Mutating a nanobody against a Hymenobacter outer membrane protein

The target was an outer membrane protein beta-barrel domain-containing protein from Hymenobacter.

Target sequence: MARFYLLLLAASLGLAGTARAQTSNFSMYLGAGTVPVRASYAELLEQPTATQARGEYALTTVRSRAVLTTLGLAYDAPLWKISADQAVGLSLNVAGGLLGAPQEIYGFNGSAVLDFPEYVTWRYGCKATRESDRAWGVGVGAGYRYALYSLPFRSPSVLLEGARTFGRSNLYLRLTADLLPSRLYADYSSEGPVEAVSIRQQLTAVMGLSF

Starting nanobody (both chains numbered sequentially): QVQLQESGGGLVQAGGSLRLSCAASGSTYGIGAMGWYRQAPGKEREFVAGISRDRATNYADSVKGRFTISRDNAKNTVYLQMNSLKPEDTAVYYCAVRRVRFNLGLPYTKTVENYWGQGTQVTVSS

In silico complex, binder last:
């Protein structure tokens, strides 16, 4: 799993290097999303003693909702220009994020997450190609979101995007939905009960500006 | 910080009953398992009963069938109903509460805090 994320990061950095000849394809963004969490974990009912090394446990299930905020970089480039105003392309993204309260199963504000949402897109208007003279644009996309929480998260994901020109830049708002839950953590230790944490379908909103 | 308030102890004749209560207050977010321990004079503290947030229970063999643990999650309160009391049950009874929290991001952490009451005396006369 870690090798896969390293390959995605390397690909993103390689595309960034290539895209320096196409500087209008880069943007920075700020995002926020809900993170529905289901956790099962062992509760110690009887503490171990000097003569009894193993305690007695019971499994407890908790449902909670966290908020993820992100700061990221995006590379958005056409692959197939249908016209000046319409293209099929890519959106390659990398972000750092912080998980926030309230958390029955989440203790520390500011816990870090790395986020790698990657999409194939169809766009019309100002963000479709660099040659577009439209003031506004729209886009849809489908792809796959990879993220590093305590363990790897992955899900198919879709996006919907609106954009407008803003000086020499494009300002955009993006909404995304992850389509499947992902299991973040499982502990199958022989020393205690199974613990498992999963993230349900995430929804995010992103605001970005090209540079 | 969790504060624990115990009540219900006292003196009772053998064969009698008592009900102990322990209410948790303060920072009660993340409270999971609650339970009771006891310590008789000259002996080490021993487990009596425990109950999970989902109300799964565990009892020491010496009290099984006589003691019943229950909880009210809305009040963050655990109860111990002690029936058919014996002189051997004479001890200071301590409420214990565990608070468990997880960090879902990087790095993974699990924080466990254990809280103990000040104890309440139970005396069973013969």

All structures and binding outcomes here were predicted by computer, not measured.

1. The first mutant combined D54→L in CDR2 with L106→F in CDR3. D54 had touched target T60 and hydrogen-bonded to the T61 backbone, while L106 had rested on target L148, Y149 and S150, pairing backbones with A112. Predicted to bind more tightly, this mutant became the running best. The pose shifted and those hydrogen bonds disappeared, leaving L54 against T60 and F106 against L148 and Y149. Added nonpolar surface may have helped at either site.

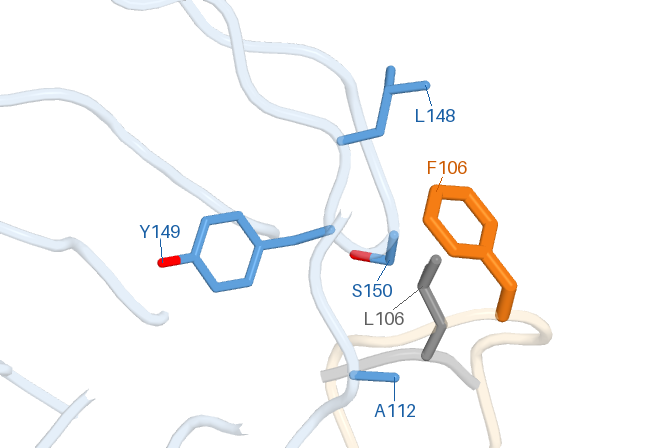
L106→F beside target A112, L148, Y149 and S150, with the old side chain gray, the new one orange and target residues blue. Here and below, any dashes link polar atoms that lie close in one sampled model; the description keeps to bonds found in a majority of the models.

2. Next came L54→S and F106→L, changing the residues that lay against target T60 and against L148 and Y149, respectively. Predicted binding was weaker, so the running best stood. S54 only grazed target L59 and T60, while L106 kept both packing partners and recovered the backbone pairing with A112. Both side chains had shrunk, and the restored hydrogen bonding apparently could not make up for that.

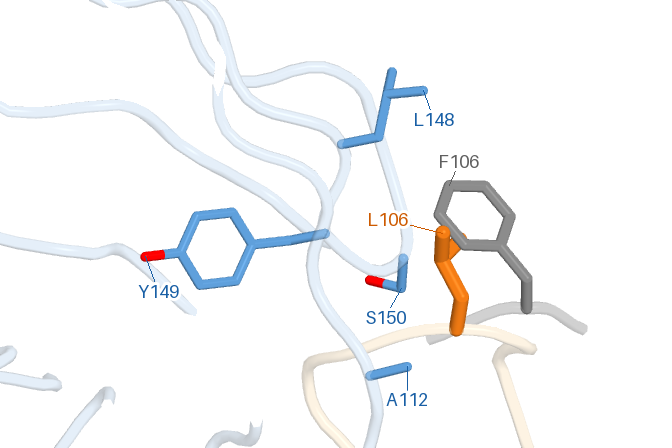
F106→L near target A112, L148, Y149 and S150.

3. L54→M was paired with G105→F. L54 had touched target T60, and the G105 backbone had hydrogen-bonded to target S111. The mutant was predicted to bind more weakly and was dropped. M54 still reached T60, and F105 lay against target A112 and Y149, but binder F102 and L104 lost backbone hydrogen bonds to target N109 and S111. The new ring may have disturbed its CDR3 neighbours.

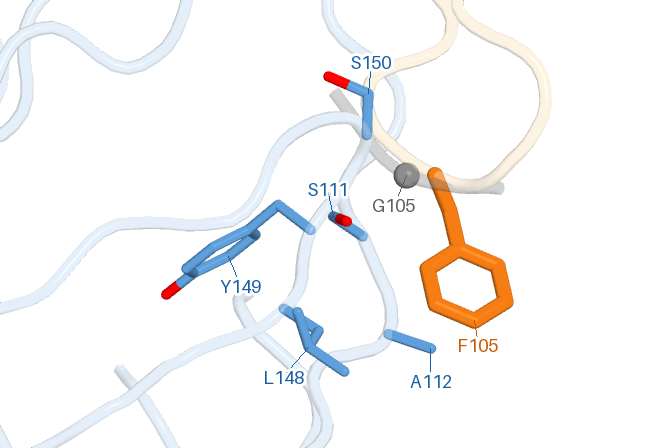
G105→F among target S111, A112, L148, Y149 and S150.

4. G32→D and G105→R replaced glycines with charged residues. G32, in CDR1, had only brushed target E43 and Y106, while G105 had bonded through its backbone to S111. The prediction was for far weaker binding, with no reliable pose to inspect. Aspartate might have been repelled by E43, or either side chain might have lacked room. Neither mutation was kept.

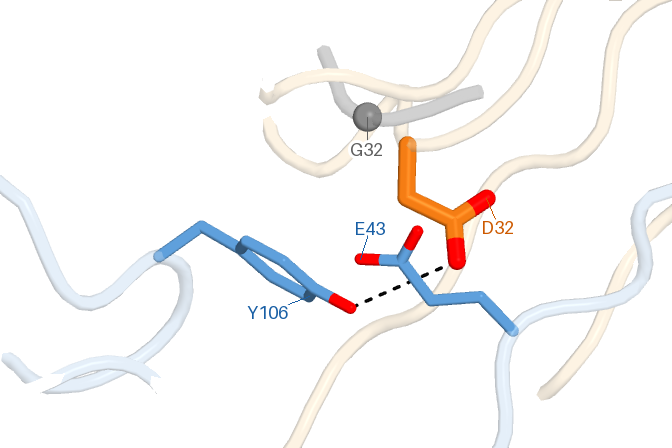
G32→D near target E43 and Y106.

5. G32→S put a small side chain near target E43 and Y106, while Y108→F removed the hydroxyl from a ring resting on target Y185. This mutant was predicted to bind far more weakly and was discarded. It could not be placed with confidence, and the earlier contacts offered little explanation. One possibility was that position 32 needed glycine's small size or backbone freedom, whatever the replacement's charge.

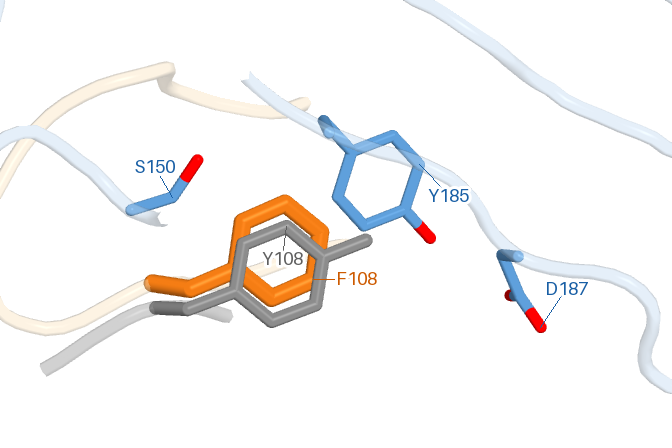
Y108→F near target S150, Y185 and D187.

6. I31→G removed a side chain that had scarcely reached target Y106, and G105→R again replaced the glycine bonded to target S111. Predicted binding was far weaker, no dependable pose emerged, and the running best was retained. Both mutants carrying R105 had now fared this way, suggesting that a long, charged side chain was unsuitable there, although each also altered CDR1.

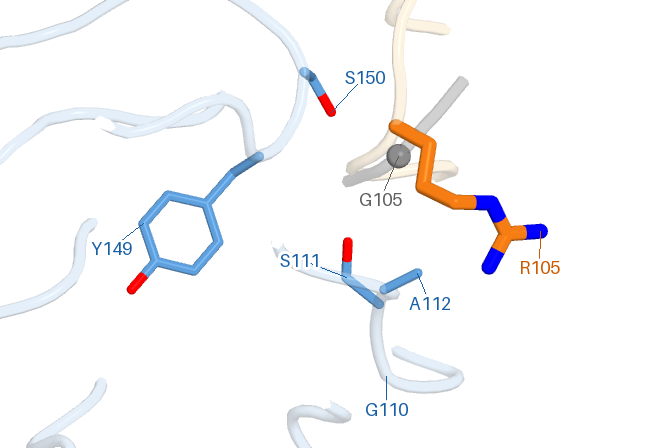
G105→R beside target G110, S111, A112, Y149 and S150.

7. S52→T and L54→D both lay in CDR2. S52 had packed against and hydrogen-bonded to target E43, and L54 had touched T60. The pair was predicted to bind far more weakly, gave no trustworthy pose and was set aside. Since the starting design had accommodated D54, threonine's extra methyl group may have crowded the site, though losing leucine could also have contributed.

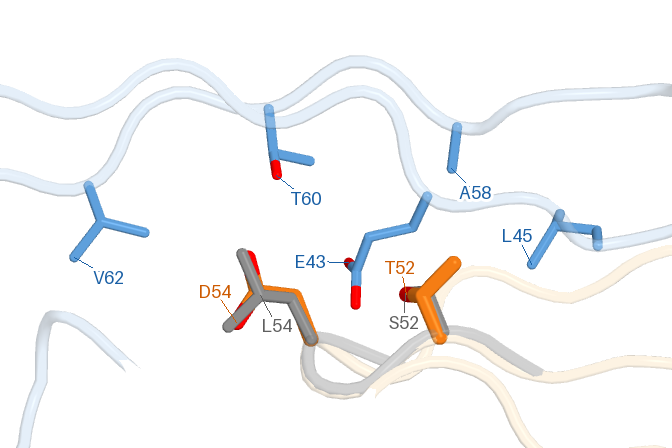
S52→T and L54→D laid onto the earlier design's pose, with target E43, L45, A58, T60 and V62.

8. S52→R was combined with V100→S, changing the serine bonded to target E43 and a CDR3 valine resting on target P193. Far weaker binding was predicted, and neither mutation was kept. R52 formed a salt bridge with E43 and a hydrogen bond to T60, but binder R53 lost its backbone bond to E43, and S100 merely skimmed target G107. The salt bridge probably could not offset crowding in CDR2 or lost nonpolar packing in CDR3.

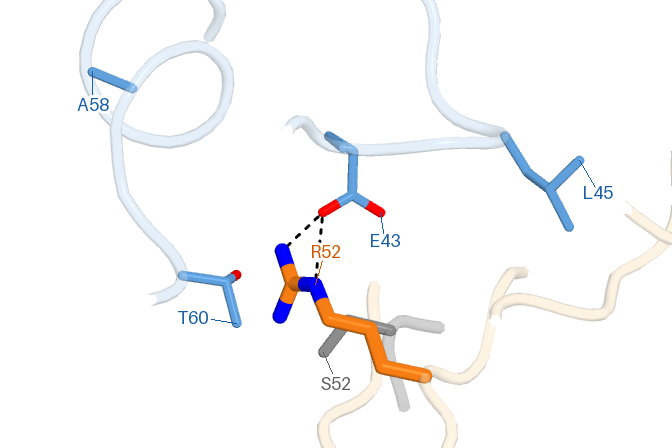
S52→R among target E43, L45, A58 and T60.

9. In the next mutant, A33→S accompanied F106→L. A33 had lightly touched target E43 and L44, and F106 had packed against L148 and Y149. It was predicted to bind more weakly, leaving the running best unchanged. S33 hydrogen-bonded to the L44 backbone. L106 kept its packing partners and made backbone bonds to target S111 and A112, while binder L104 lost its bond to S111. As in mutant 2, giving up the aromatic ring may have been costly.

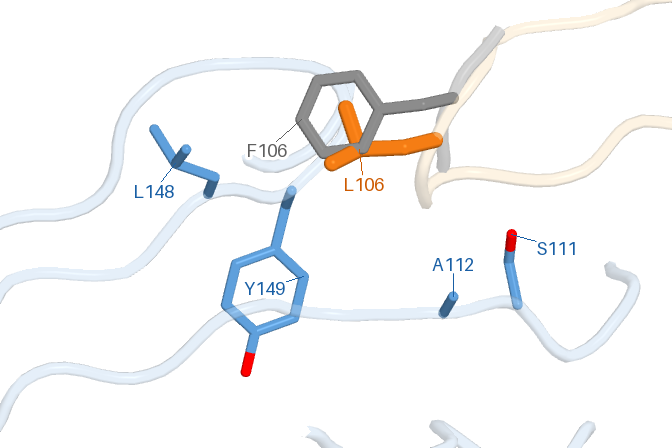
F106→L beside target S111, A112, L148 and Y149.

10. F102→I and Y108→M replaced aromatic residues in CDR3. F102 had packed against target G107, F108 and V194 and paired backbones with G107 and N109, while Y108 had rested on Y185. Predicted binding weakened, and the mutant was dropped. I102 preserved the backbone pairing but packed against Y185 instead, and M108 touched S150 and Y185. Aliphatic side chains may have filled this surface less well than flat rings.

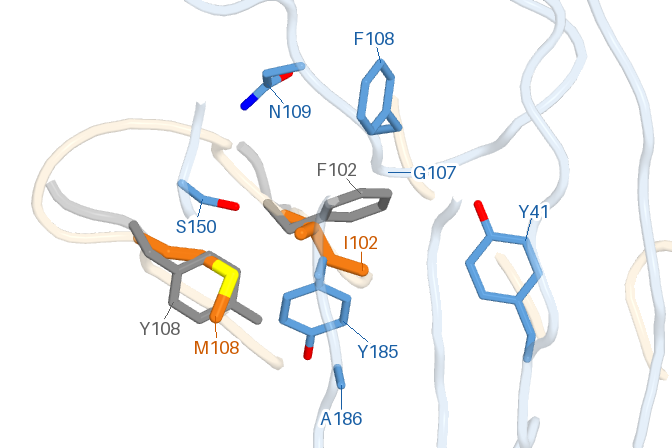
F102→I and Y108→M with target Y41, G107, F108, N109, S150, Y185 and A186.

11. G32→P was tested with L104→V. G32 had sat at the fringe of target E43 and Y106, whereas L104 had packed against target F108 and V197 and made backbone bonds to S111 and S150. The mutant was predicted to bind far more weakly and was discarded, with no credible pose. Proline could have distorted CDR1, or the shorter valine could have fallen short of its hydrophobic partners.

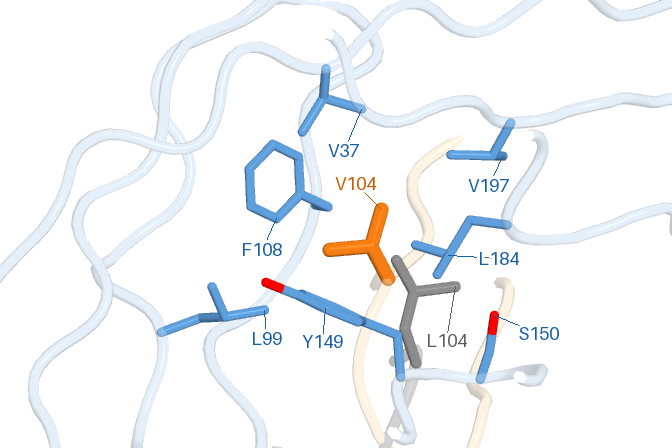
L104→V amid target V37, L99, F108, Y149, S150, L184 and V197.

12. A33→S returned, this time with K110→Q. A33 had made only slight contact with target E43 and L44, and K110 had formed a salt bridge with target D187. Tighter binding was predicted, making this the running best. S33 again bonded to the L44 backbone, while Q110 packed against target V194 and bonded to its backbone. These short polar links may have been worth more than the salt bridge, which water can weaken when exposed.

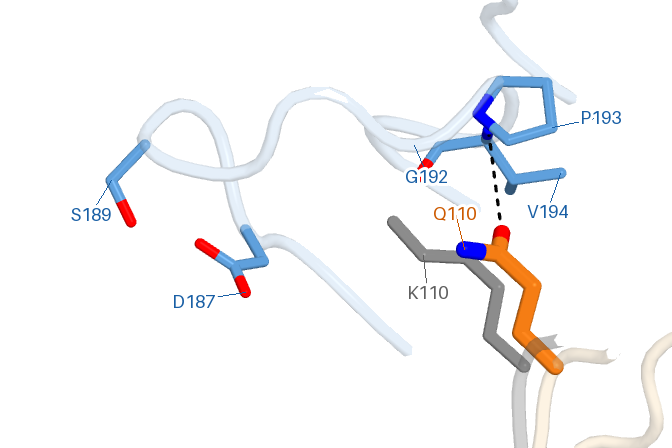
K110→Q near target D187, S189, G192, P193 and V194.

13. N58→K was paired with G105→N. N58 had lain against target L45 and E56 and hydrogen-bonded to E46, while G105 now only brushed S111, Y149 and S150. This mutant was predicted to bind more tightly and took over as the running best. K58 kept the packing but lost the hydrogen bond, and N105 bonded to target S111 and the A112 backbone. A compact amide seemed to suit position 105 better than phenylalanine or arginine, though lysine's charge near the glutamates may also have helped.

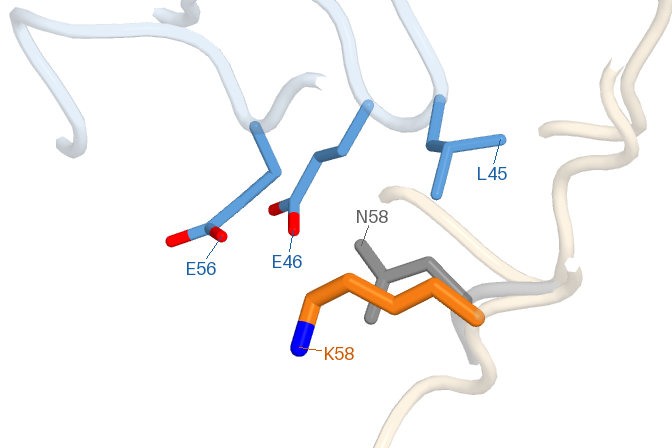
N58→K beside target L45, E46 and E56.

14. N105→G and Q110→K restored starting residues. N105 had bonded to target S111 and A112, and Q110 had lain along G192, P193 and V194, bonding to the V194 backbone. The mutant was predicted to bind more weakly and was not kept. G105 made a backbone bond to S111, K110 turned to target D187 and S190, and binder K58 gained a salt bridge with E46. Those charge pairs apparently did not replace the amides' contacts.

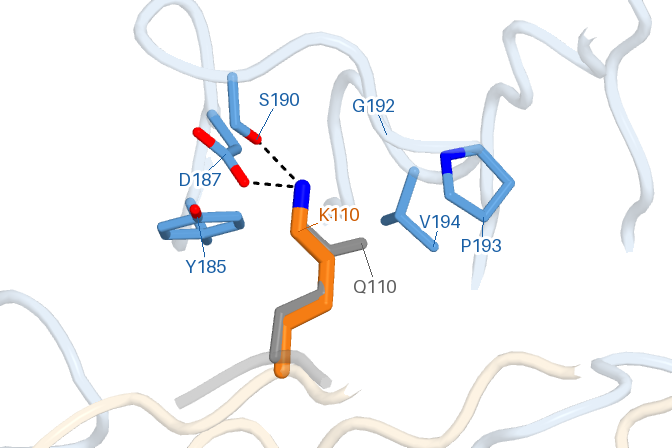
Q110→K near target Y185, D187, S190, G192, P193 and V194.

15. S33→A and N105→G removed the side chains that had hydrogen-bonded to target L44 and to S111 and A112, respectively. Predicted binding was weaker, so the running best remained. A33 only grazed target E43, L44 and L45. G105 paired backbones with target S150, and binder L104 lost contact with L184. The result supported a role for these small polar side chains without separating their contributions.

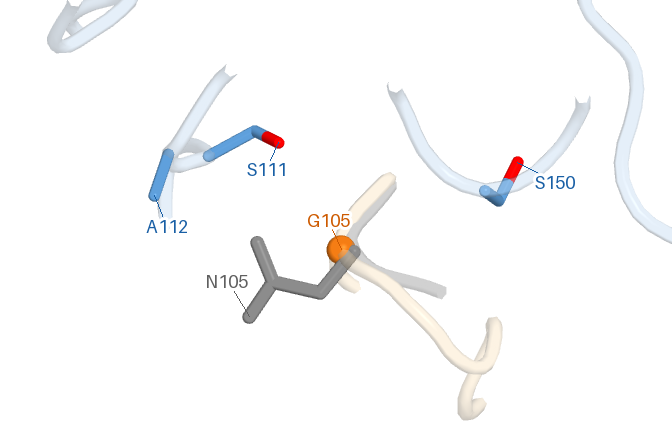
N105→G beside target S111, A112 and S150.

16. G50→W was combined with V100→T. G50, in CDR2, had hardly touched target L45, and V100 had packed against target Y106 and P193. The mutant was predicted to bind far more weakly and was dropped. The pose shifted: W50 lay against target L44 and L45 and bonded to the L44 backbone, T100 moved to Y41, and binder S33, S52 and R53 lost contacts with L44 or E43. Tryptophan may have displaced its neighbours, although both polar replacements of V100 had now accompanied large predicted losses.

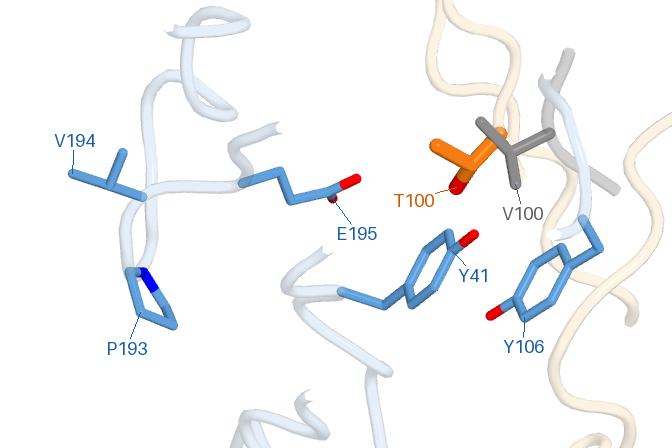
V100→T among target Y41, Y106, P193, V194 and E195.

The best design overall was mutant 13, carrying A33→S, D54→L, N58→K, G105→N, L106→F and K110→Q. It was predicted to bind far more tightly than the starting nanobody, with moderate confidence in the modelled interface.

Final sequence: QVQLQESGGGLVQAGGSLRLSCAASGSTYGIGSMGWYRQAPGKEREFVAGISRLRATKYADSVKGRFTISRDNAKNTVYLQMNSLKPEDTAVYYCAVRRVRFNLNFPYTQTVENYWGQGTQVTVSS

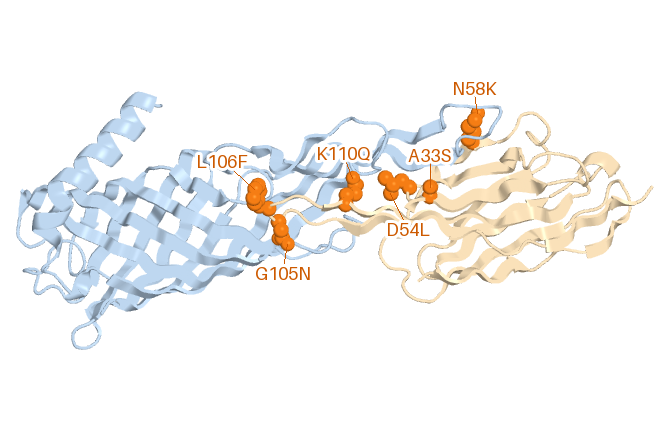
The final complex, with the target pale blue, the binder pale orange and side chains that differ from the start as orange spheres.

Because mutations came in pairs, preferences at single positions remained inferences. In CDR3, the predictions favored hydrophobic packing supported by backbone hydrogen bonds. Binder V100 met target Y106 and P193, F102 met F108, V194 and V197, L104 met F108, L184 and V197, and Y108 met Y185. Phenylalanine was favored at 106, although its contacts with target L148 and Y149 had faded in the final model. Neutral amides suited binder position 105, facing target S111 and A112, and position 110, facing the V194 backbone.

Elsewhere, the predictions favored serine at binder position 33 for the target L44 backbone, serine at 52 beside E43, and leucine at 54 against T60. Binder F47 and K58 covered target L45, though lysine's own benefit was unresolved.

The predictions argued against replacing binder G32, adding bulk at 50 or 52, placing phenylalanine or arginine at 105, making 100 polar, or trimming the hydrophobic CDR3 side chains. They also gave no reason to trade close packing and backbone hydrogen bonds for salt bridges.